The target is a glutathione peroxidase from Bacteroidota.

Target sequence: MKALLLASLLSVMLSGASLYDFKVKGLDGKDIDFSAYKGKKILIVNTASKCGNTPQYADLQKLYDKYKNKLVIVGFPANNFGQQEPGTNEEIGEFCKKNYGVTFPMAEKVSVKGDDIHPLFKWLVEQSNELAKKVPTDNTKDIVYKKFLQDPVIWNFTKFLVDEKGNLVAVFHNRVNPMSEEITKYLN

Starting minibinder sequence: QDKKANFKHALKQYGKNVKKLKRVSSEFFKASDGKKKAKLKEDTIDTIISLYNLPLDMEFFLQ

Here is the predicted structure of the unmutated complex.
């Protein structure tokens, strides 16, 4: 009885974190409190300023503008891939505003992979691995998707979609455009 | 977006990743400690992924 209760508490503490328990520092120094986003879909994207995918900021902004009443987008600048985000948080904020008119929340630069991975991205990857367990293995497309879900943060602009209850429901490859039907079908 | 500057940056990172691949892959094949070998495998694979994506960016910046 006591050992089962203690193990249950430890399990909750170690693996039971909710997306809504996270608070992250924004580029502007203000906290981004994910509990404020209950009831909305949330698209979480790791970003960079010097990447071939960087023009996706324009389509991320377009997506945000179109679906603002039911969607939040949170960008996470990261230098993990190709060293394509070398700038300071101030330089990144200026770049996003000046070049793409970004108005959705942007977090401070974090690590999104490896030993120094930010706890929120560790949680997203763990949820992606749980999602992968539900993918069938009886055709090539599903096998490829399942393999992607097992290591989803492979480059800049991987996208994680969380539903209105805080559950990860989809992960999109870095080359999937934010305004594509693959993503927008979740927002209609 | 400054395509010329971004091309130069991607090219510089490509060169660094070639050097890294030579080092981490050599260390992987020499390692006998299971934890060290697993970390080197991860680093080697991540470096290969960078060497795949950086040329795609360089091609994009030429458009």
């Amino acid at each position: 009885m006591k050992a089962l209760l203690l193990a249950s508490l430890l399990s909750v503490m170690l693996s039971g974190a909710s997306l809504y328990d996270f608070k992250v520092k924004g580029l502007d120094g203000k906290d981004i409190d994910f509990s404020a986003y209950k009831g909305k879909k949330i698209l979480i994207v790791n970003t960079a300023s010097k990447c071939g995918n960087t023009p996706q900021y324009a389509d991320l902004q377009k997506l945000y503008d179109k679906y603002k009443n039911k969607l939040v987008i949170v960008g996470f600048p990261a230098n993990n891939f190709g060293q394509q985000e070398p700038g300071t948080n101030e330089e990144i904020g200026e770049f996003c505003k000046k070049n793409y008119g970004v108005t959705f929340p942007m977090a401070e630069k974090v690590s999104v992979k490896g030993d120094d991975i930010h706890p929120l991205f560790k949680w997203l990857v763990e949820q992606s691995n749980e999602l992968a367990k539900k993918v069938p293995t009886d055709n090539t497309k599903d096998i490829v998707y399942k393999k992607f879900l097992q290591d989803p943060v492979i480059w800049n602009f991987t996208k994680f979609l969380v539903d209105e209850k805080g559950n990860l429901v989809a992960v999109f490859h870095n080359r999937v455009n934010p305004m594509s039907e693959e993503i927008t079908k979740y927002l209609n | 977006q400054d395509k010329k500057a971004n091309f130069k940056h991607a090219l510089k990172q490509y060169g660094k990743n070639v050097k890294k691949l030579k080092r981490v892959s050599s260390e992987f094949f020499k390692a006998s400690d299971g934890k060290k070998k697993a970390k080197l495998k991860e680093d080697t694979i991540d470096t290969i992924i960078s060497l795949y994506n950086l040329p795609l960016d360089m091609e994009f910046f030429l458009q």

All structures and binding changes described here are computational predictions, not experimental observations.

## Step 1: Asp57

What happens with Asp57→Val, in the binder's second helix?

Prediction: Computed binding goes down. Asp57 lies against target Cys51 and Gly52 and hydrogen-bonds to the Gly52 backbone and to Gln84. Valine's side chain cannot make those bonds, a likely cause, although the variant cannot be placed reliably. The starting design remains the template, the best design so far.

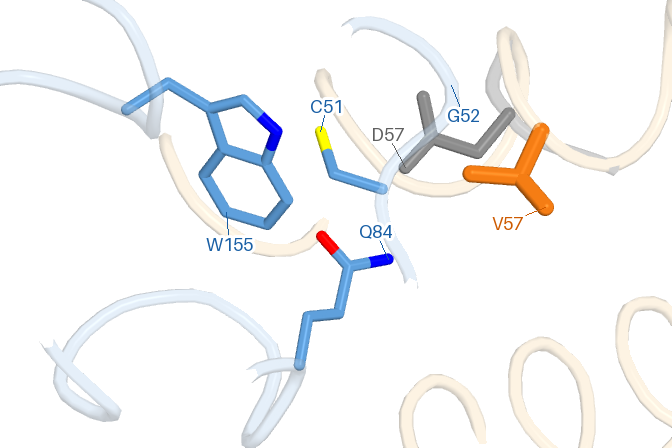
Asp57→Val overlaid on the template's pose, with the old side chain gray, the new one orange, and target Cys51, Gly52, Gln84 and Trp155 blue. In every panel, a dashed line is a polar contact in that particular model; the text counts only contacts that most of the models share.

## Step 2: Leu54

How does Leu54→Gln, one turn earlier, fare?

Prediction: It is expected to reduce affinity. Leu54 rests on target Trp155, and a polar amide probably suits that aromatic surface less well. The variant's own pose is uncertain, and leucine stays.

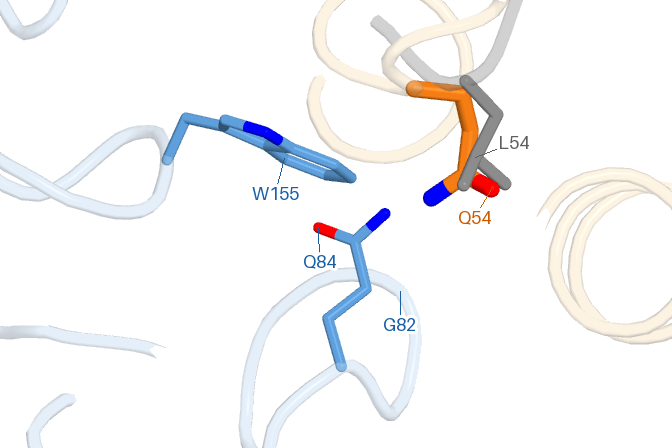
Leu54→Gln overlaid on the template's pose, near target Gly82, Gln84 and Trp155.

## Step 3: Asn6

What does Asn6→Trp do in the binder's first helix?

Prediction: The predicted effect is negative. Asn6 sits against target Lys50. The much larger indole may not fit there, but no dependable pose confirms this. The template is unchanged.

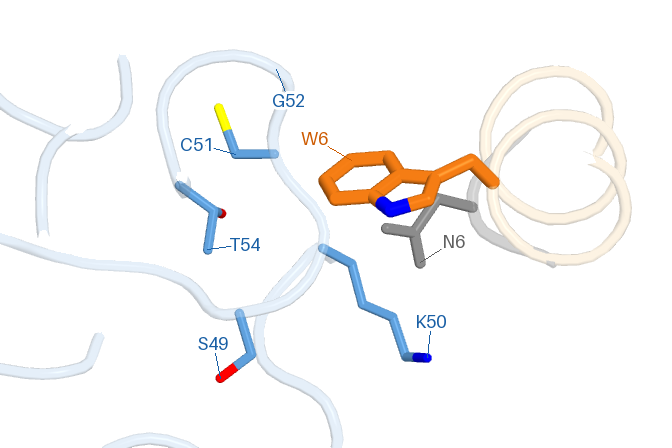
Asn6→Trp overlaid on the template's pose, beside target Ser49, Lys50 and Cys51.

## Step 4: Pro55

And Pro55→Val, within the binder's second helix?

Prediction: Computed binding goes up sharply, and Val55 enters the template. Neither residue touches the target consistently. Elsewhere, binder Gln1, Ser50 and Asp57 lose some contact, and binder Asp46 nears the like-charged target Asp151, so contacts do not explain the gain. Proline lacks the backbone NH that helices use for hydrogen bonding, and replacing it may steady the helix carrying most of the interface.

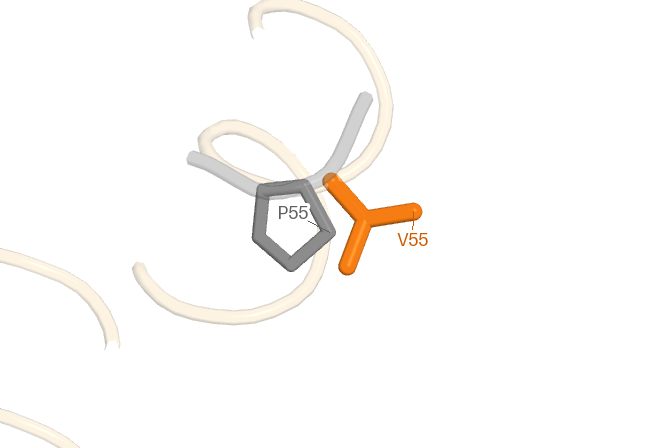
Pro55→Val on the binder, with no target residue near enough to draw.

## Step 5: Asp57

What follows from the small, polar replacement Asp57→Thr?

Prediction: It is predicted to diminish binding greatly, so aspartate stays. No trustworthy pose emerges. Threonine offers a hydroxyl, but it is uncharged and branched, and probably cannot reproduce the carboxylate's bonds to target Gly52 and Gln84.

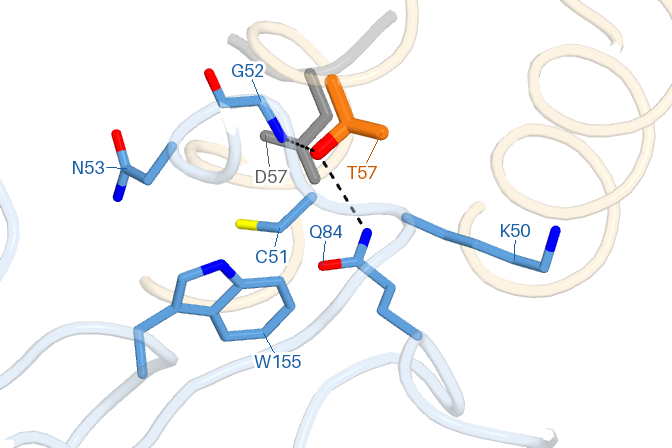
Asp57→Thr among target Cys51, Gly52, Gln84 and Trp155.

## Step 6: Phe61

How does the binder respond to Phe61→Gly, near its C-terminus?

Prediction: Computed binding goes down steeply, and the mutation is dropped. Phe61 covers target Cys51. Glycine removes that ring and may also loosen the helix, though the modelled complex is too uncertain to distinguish these explanations.

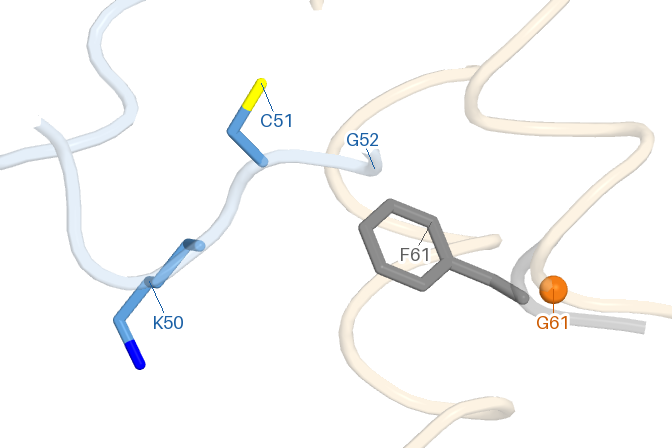
Phe61→Gly beside target Lys50, Cys51 and Gly52.

## Step 7: Phe60

What about the neighboring ring, with Phe60→Asp?

Prediction: This is expected to enhance affinity. Phe60 touches target Gly52 and Pro55. Aspartate keeps the Gly52 contact, gives up the proline and forms a salt bridge with target Arg175, plausibly the source of the gain. Binder Gln1 also regains its hydrogen bond to the target Cys51 backbone, and binder Asp57 settles back against Gly52. Asp60 joins the template.

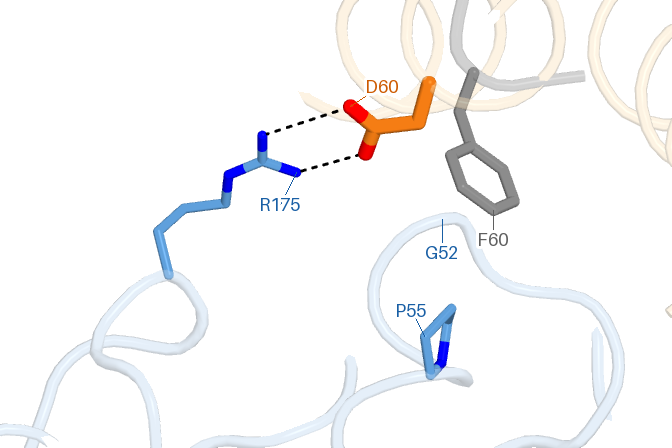
Phe60→Asp with target Gly52, Pro55 and Arg175.

## Step 8: Asn6 and His9

What comes of Asn6→Gly + His9→Tyr, both in the first helix?

Prediction: The predicted effect is strongly negative. Glycine loses the contact with target Lys50. Tyrosine reaches target Lys50, Gln83 and Gln84 and keeps histidine's bond to the Gln83 backbone, but not the one to Gly82. Binder Gln1 loses its bond to target Cys51, and binder Ile49 leaves target Ile154. Either mutation could be responsible, and neither is kept.

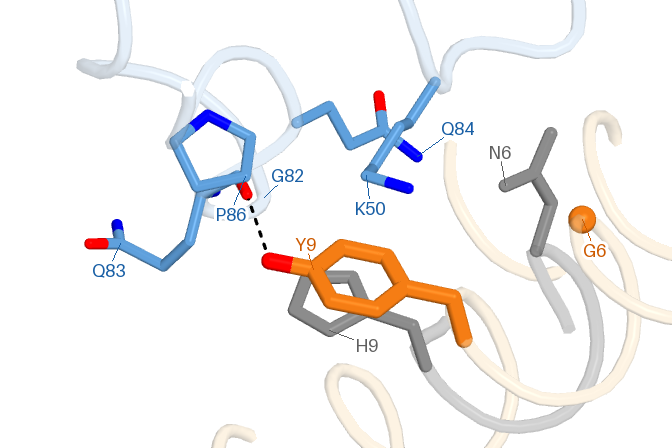
Asn6→Gly + His9→Tyr near target Lys50, Gly82, Gln83 and Gln84.

## Step 9: Asp57

Where does the larger hydrocarbon of Asp57→Ile lead?

Prediction: It is expected to reduce affinity substantially. The variant finds no convincing placement. Like valine, isoleucine has no side-chain group to bond with target Gly52 or Gln84, and its extra bulk apparently does not compensate. The template keeps Asp57.

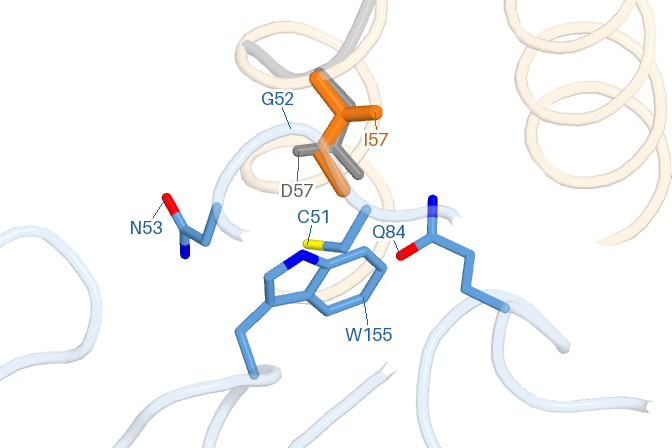
Asp57→Ile overlaid on the template's pose, among target Cys51, Gly52, Gln84 and Trp155.

## Step 10: Asp46

What does removing a charge from the second helix with Asp46→Gln do?

Prediction: Computed binding stays about level, and the template stands. Asp46 forms a salt bridge with target Lys113 but lies near the negative target Asp151. Glutamine instead hydrogen-bonds to Lys113 and the target Ile154 backbone. The new bonds and relieved repulsion may roughly repay the lost ion pair.

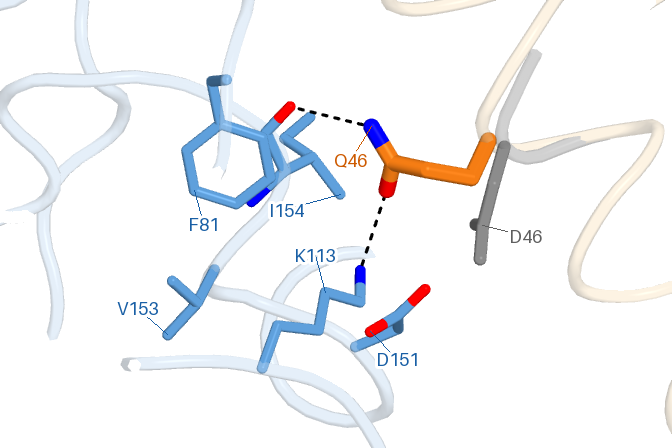
Asp46→Gln with target Lys113, Asp151 and Ile154.

## Step 11: Asn6 and Asp46

And the combination Asn6→Gln + Asp46→Gln?

Prediction: The pair is predicted to diminish binding and is set aside. Gln46 bonds as before, while Gln6 only grazes target Ser49 and Lys50. Binder Asn53 gains a hydrogen bond to target Asn174, but binder Gln1 loses its bond to target Cys51, and binder Asp60 leaves target Gly52. Since Asp46→Gln alone is neutral, suspicion falls on Gln6, by itself or in combination.

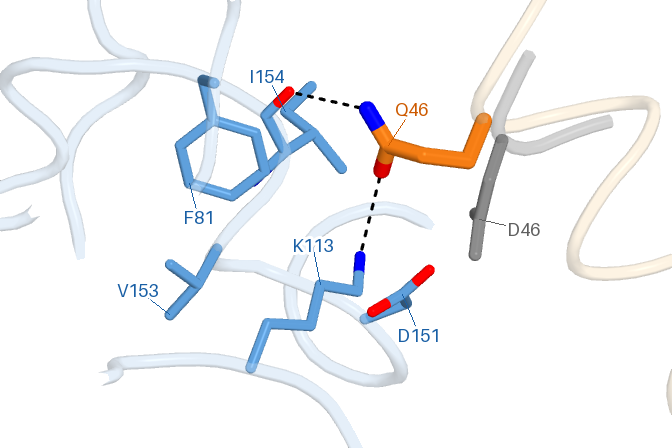
Asp46→Gln in the paired variant, near target Lys113, Asp151 and Ile154.

## Step 12: Gln13 and Leu54

How does Gln13→Met + Leu54→Ser, one mutation in each helix, turn out?

Prediction: Computed binding goes down, so neither is retained. Methionine preserves glutamine's contacts with target Gly82 and Gln83, whereas serine scarcely reaches target Trp155. Packing is also lost between binder His9 and target Gln83, and between binder Asp57 and target Cys51 and Gly52. Losing leucine is a plausible cause, given step 2, but methionine's share is unknown.

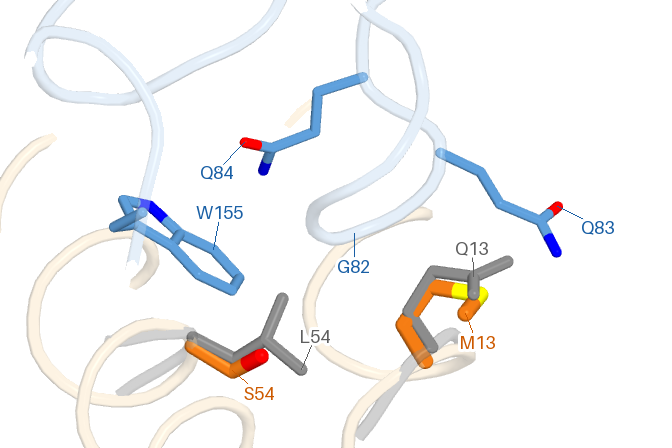
Gln13→Met + Leu54→Ser with target Gly82, Gln83, Gln84 and Trp155.

## Step 13: Ile49

What is the effect of trimming one carbon with Ile49→Val, in the second helix?

Prediction: The predicted effect is about neutral. Both side chains meet target Ile154, suggesting that either supplies enough nonpolar surface. Binder His9 no longer leans on target Gln83, at no evident cost. Isoleucine stays.

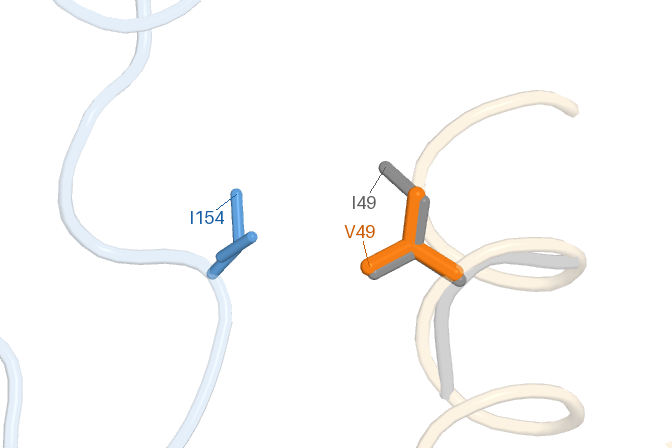
Ile49→Val beside target Ile154.

## Step 14: Glu42 and Ser50

What happens when Glu42→Lys + Ser50→Asp rearranges charge along the second helix?

Prediction: Together they are predicted to boost binding, and both enter the template. Glu42 has no lasting target contact, while lysine forms a salt bridge with target Asp151 despite lying near target Lys113. Asp50 rests against target Trp155, which serine only brushes. Binder Asn53 adds a hydrogen bond to the target Ile154 backbone, and binder Asp57 now touches and hydrogen-bonds to Trp155. Both charge pairing and a closer fit may help, but neither mutation is tested alone.

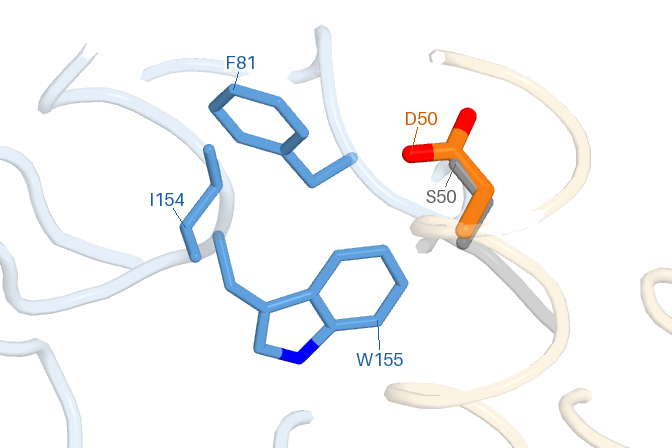
Ser50→Asp in the paired variant, with target Phe81, Ile154 and Trp155.

## Step 15: Asp57

How does Asp57→Ser behave on this template?

Prediction: Computed binding goes down by a wide margin, and aspartate stays. Serine keeps the bond to the target Gly52 backbone but loses those to Gln84 and Trp155, along with aspartate's packing. Binder His9 and Asn53 lose bonds to target Gly82 and Ile154, respectively, and binder Ile49 parts from Ile154. This spread suggests that Asp57 helps position the whole interface.

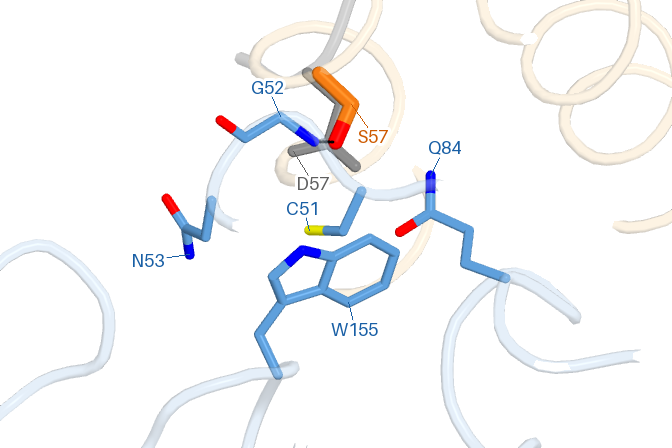
Asp57→Ser among target Cys51, Gly52, Gln84 and Trp155.

## What this target wants

The best design carries Glu42→Lys + Ser50→Asp + Pro55→Val + Phe60→Asp. Its computed binding is far better than the starting design's, and its interface is modelled with confidence.

Final sequence: QDKKANFKHALKQYGKNVKKLKRVSSEFFKASDGKKKAKLKKDTIDTIIDLYNLVLDMEDFLQ

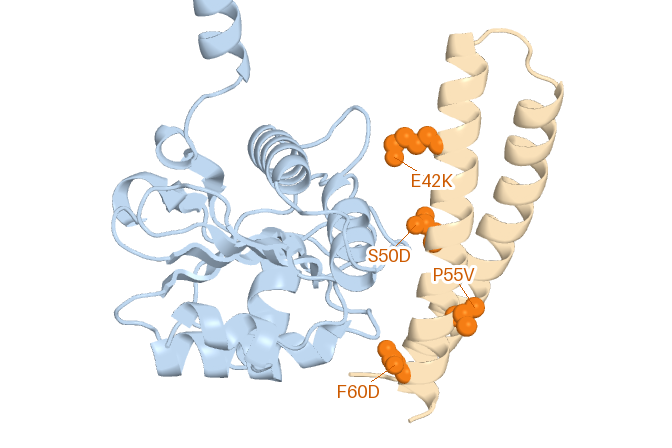
The whole final complex, with the target pale blue, the binder pale orange and the side chains that differ from the start as orange spheres.

Above all, the predictions favor aspartate at binder position 57, bonding to target Gly52, Gln84 and Trp155. Around it they favor nonpolar cover: Leu54 on target Trp155, Phe61 on target Cys51, and isoleucine or valine at 49 on target Ile154.

Farther out, they favor complementary charge, with Asp60 facing target Arg175 and Lys42, introduced together with Asp50, facing target Asp151. Position 46 accepts aspartate or glutamine beside target Lys113. In the first helix, no tested variant improves on Asn6, His9 and Gln13 against the target's Lys50 and Gly82–Gln83 loops.

The predictions argue against proline at binder position 55, where valine does much better without steady target contact. They also disfavor tryptophan at 6, a polar residue at 54, glycine at 61, and either a hydrocarbon or a small hydroxyl side chain in place of the carboxylate at 57.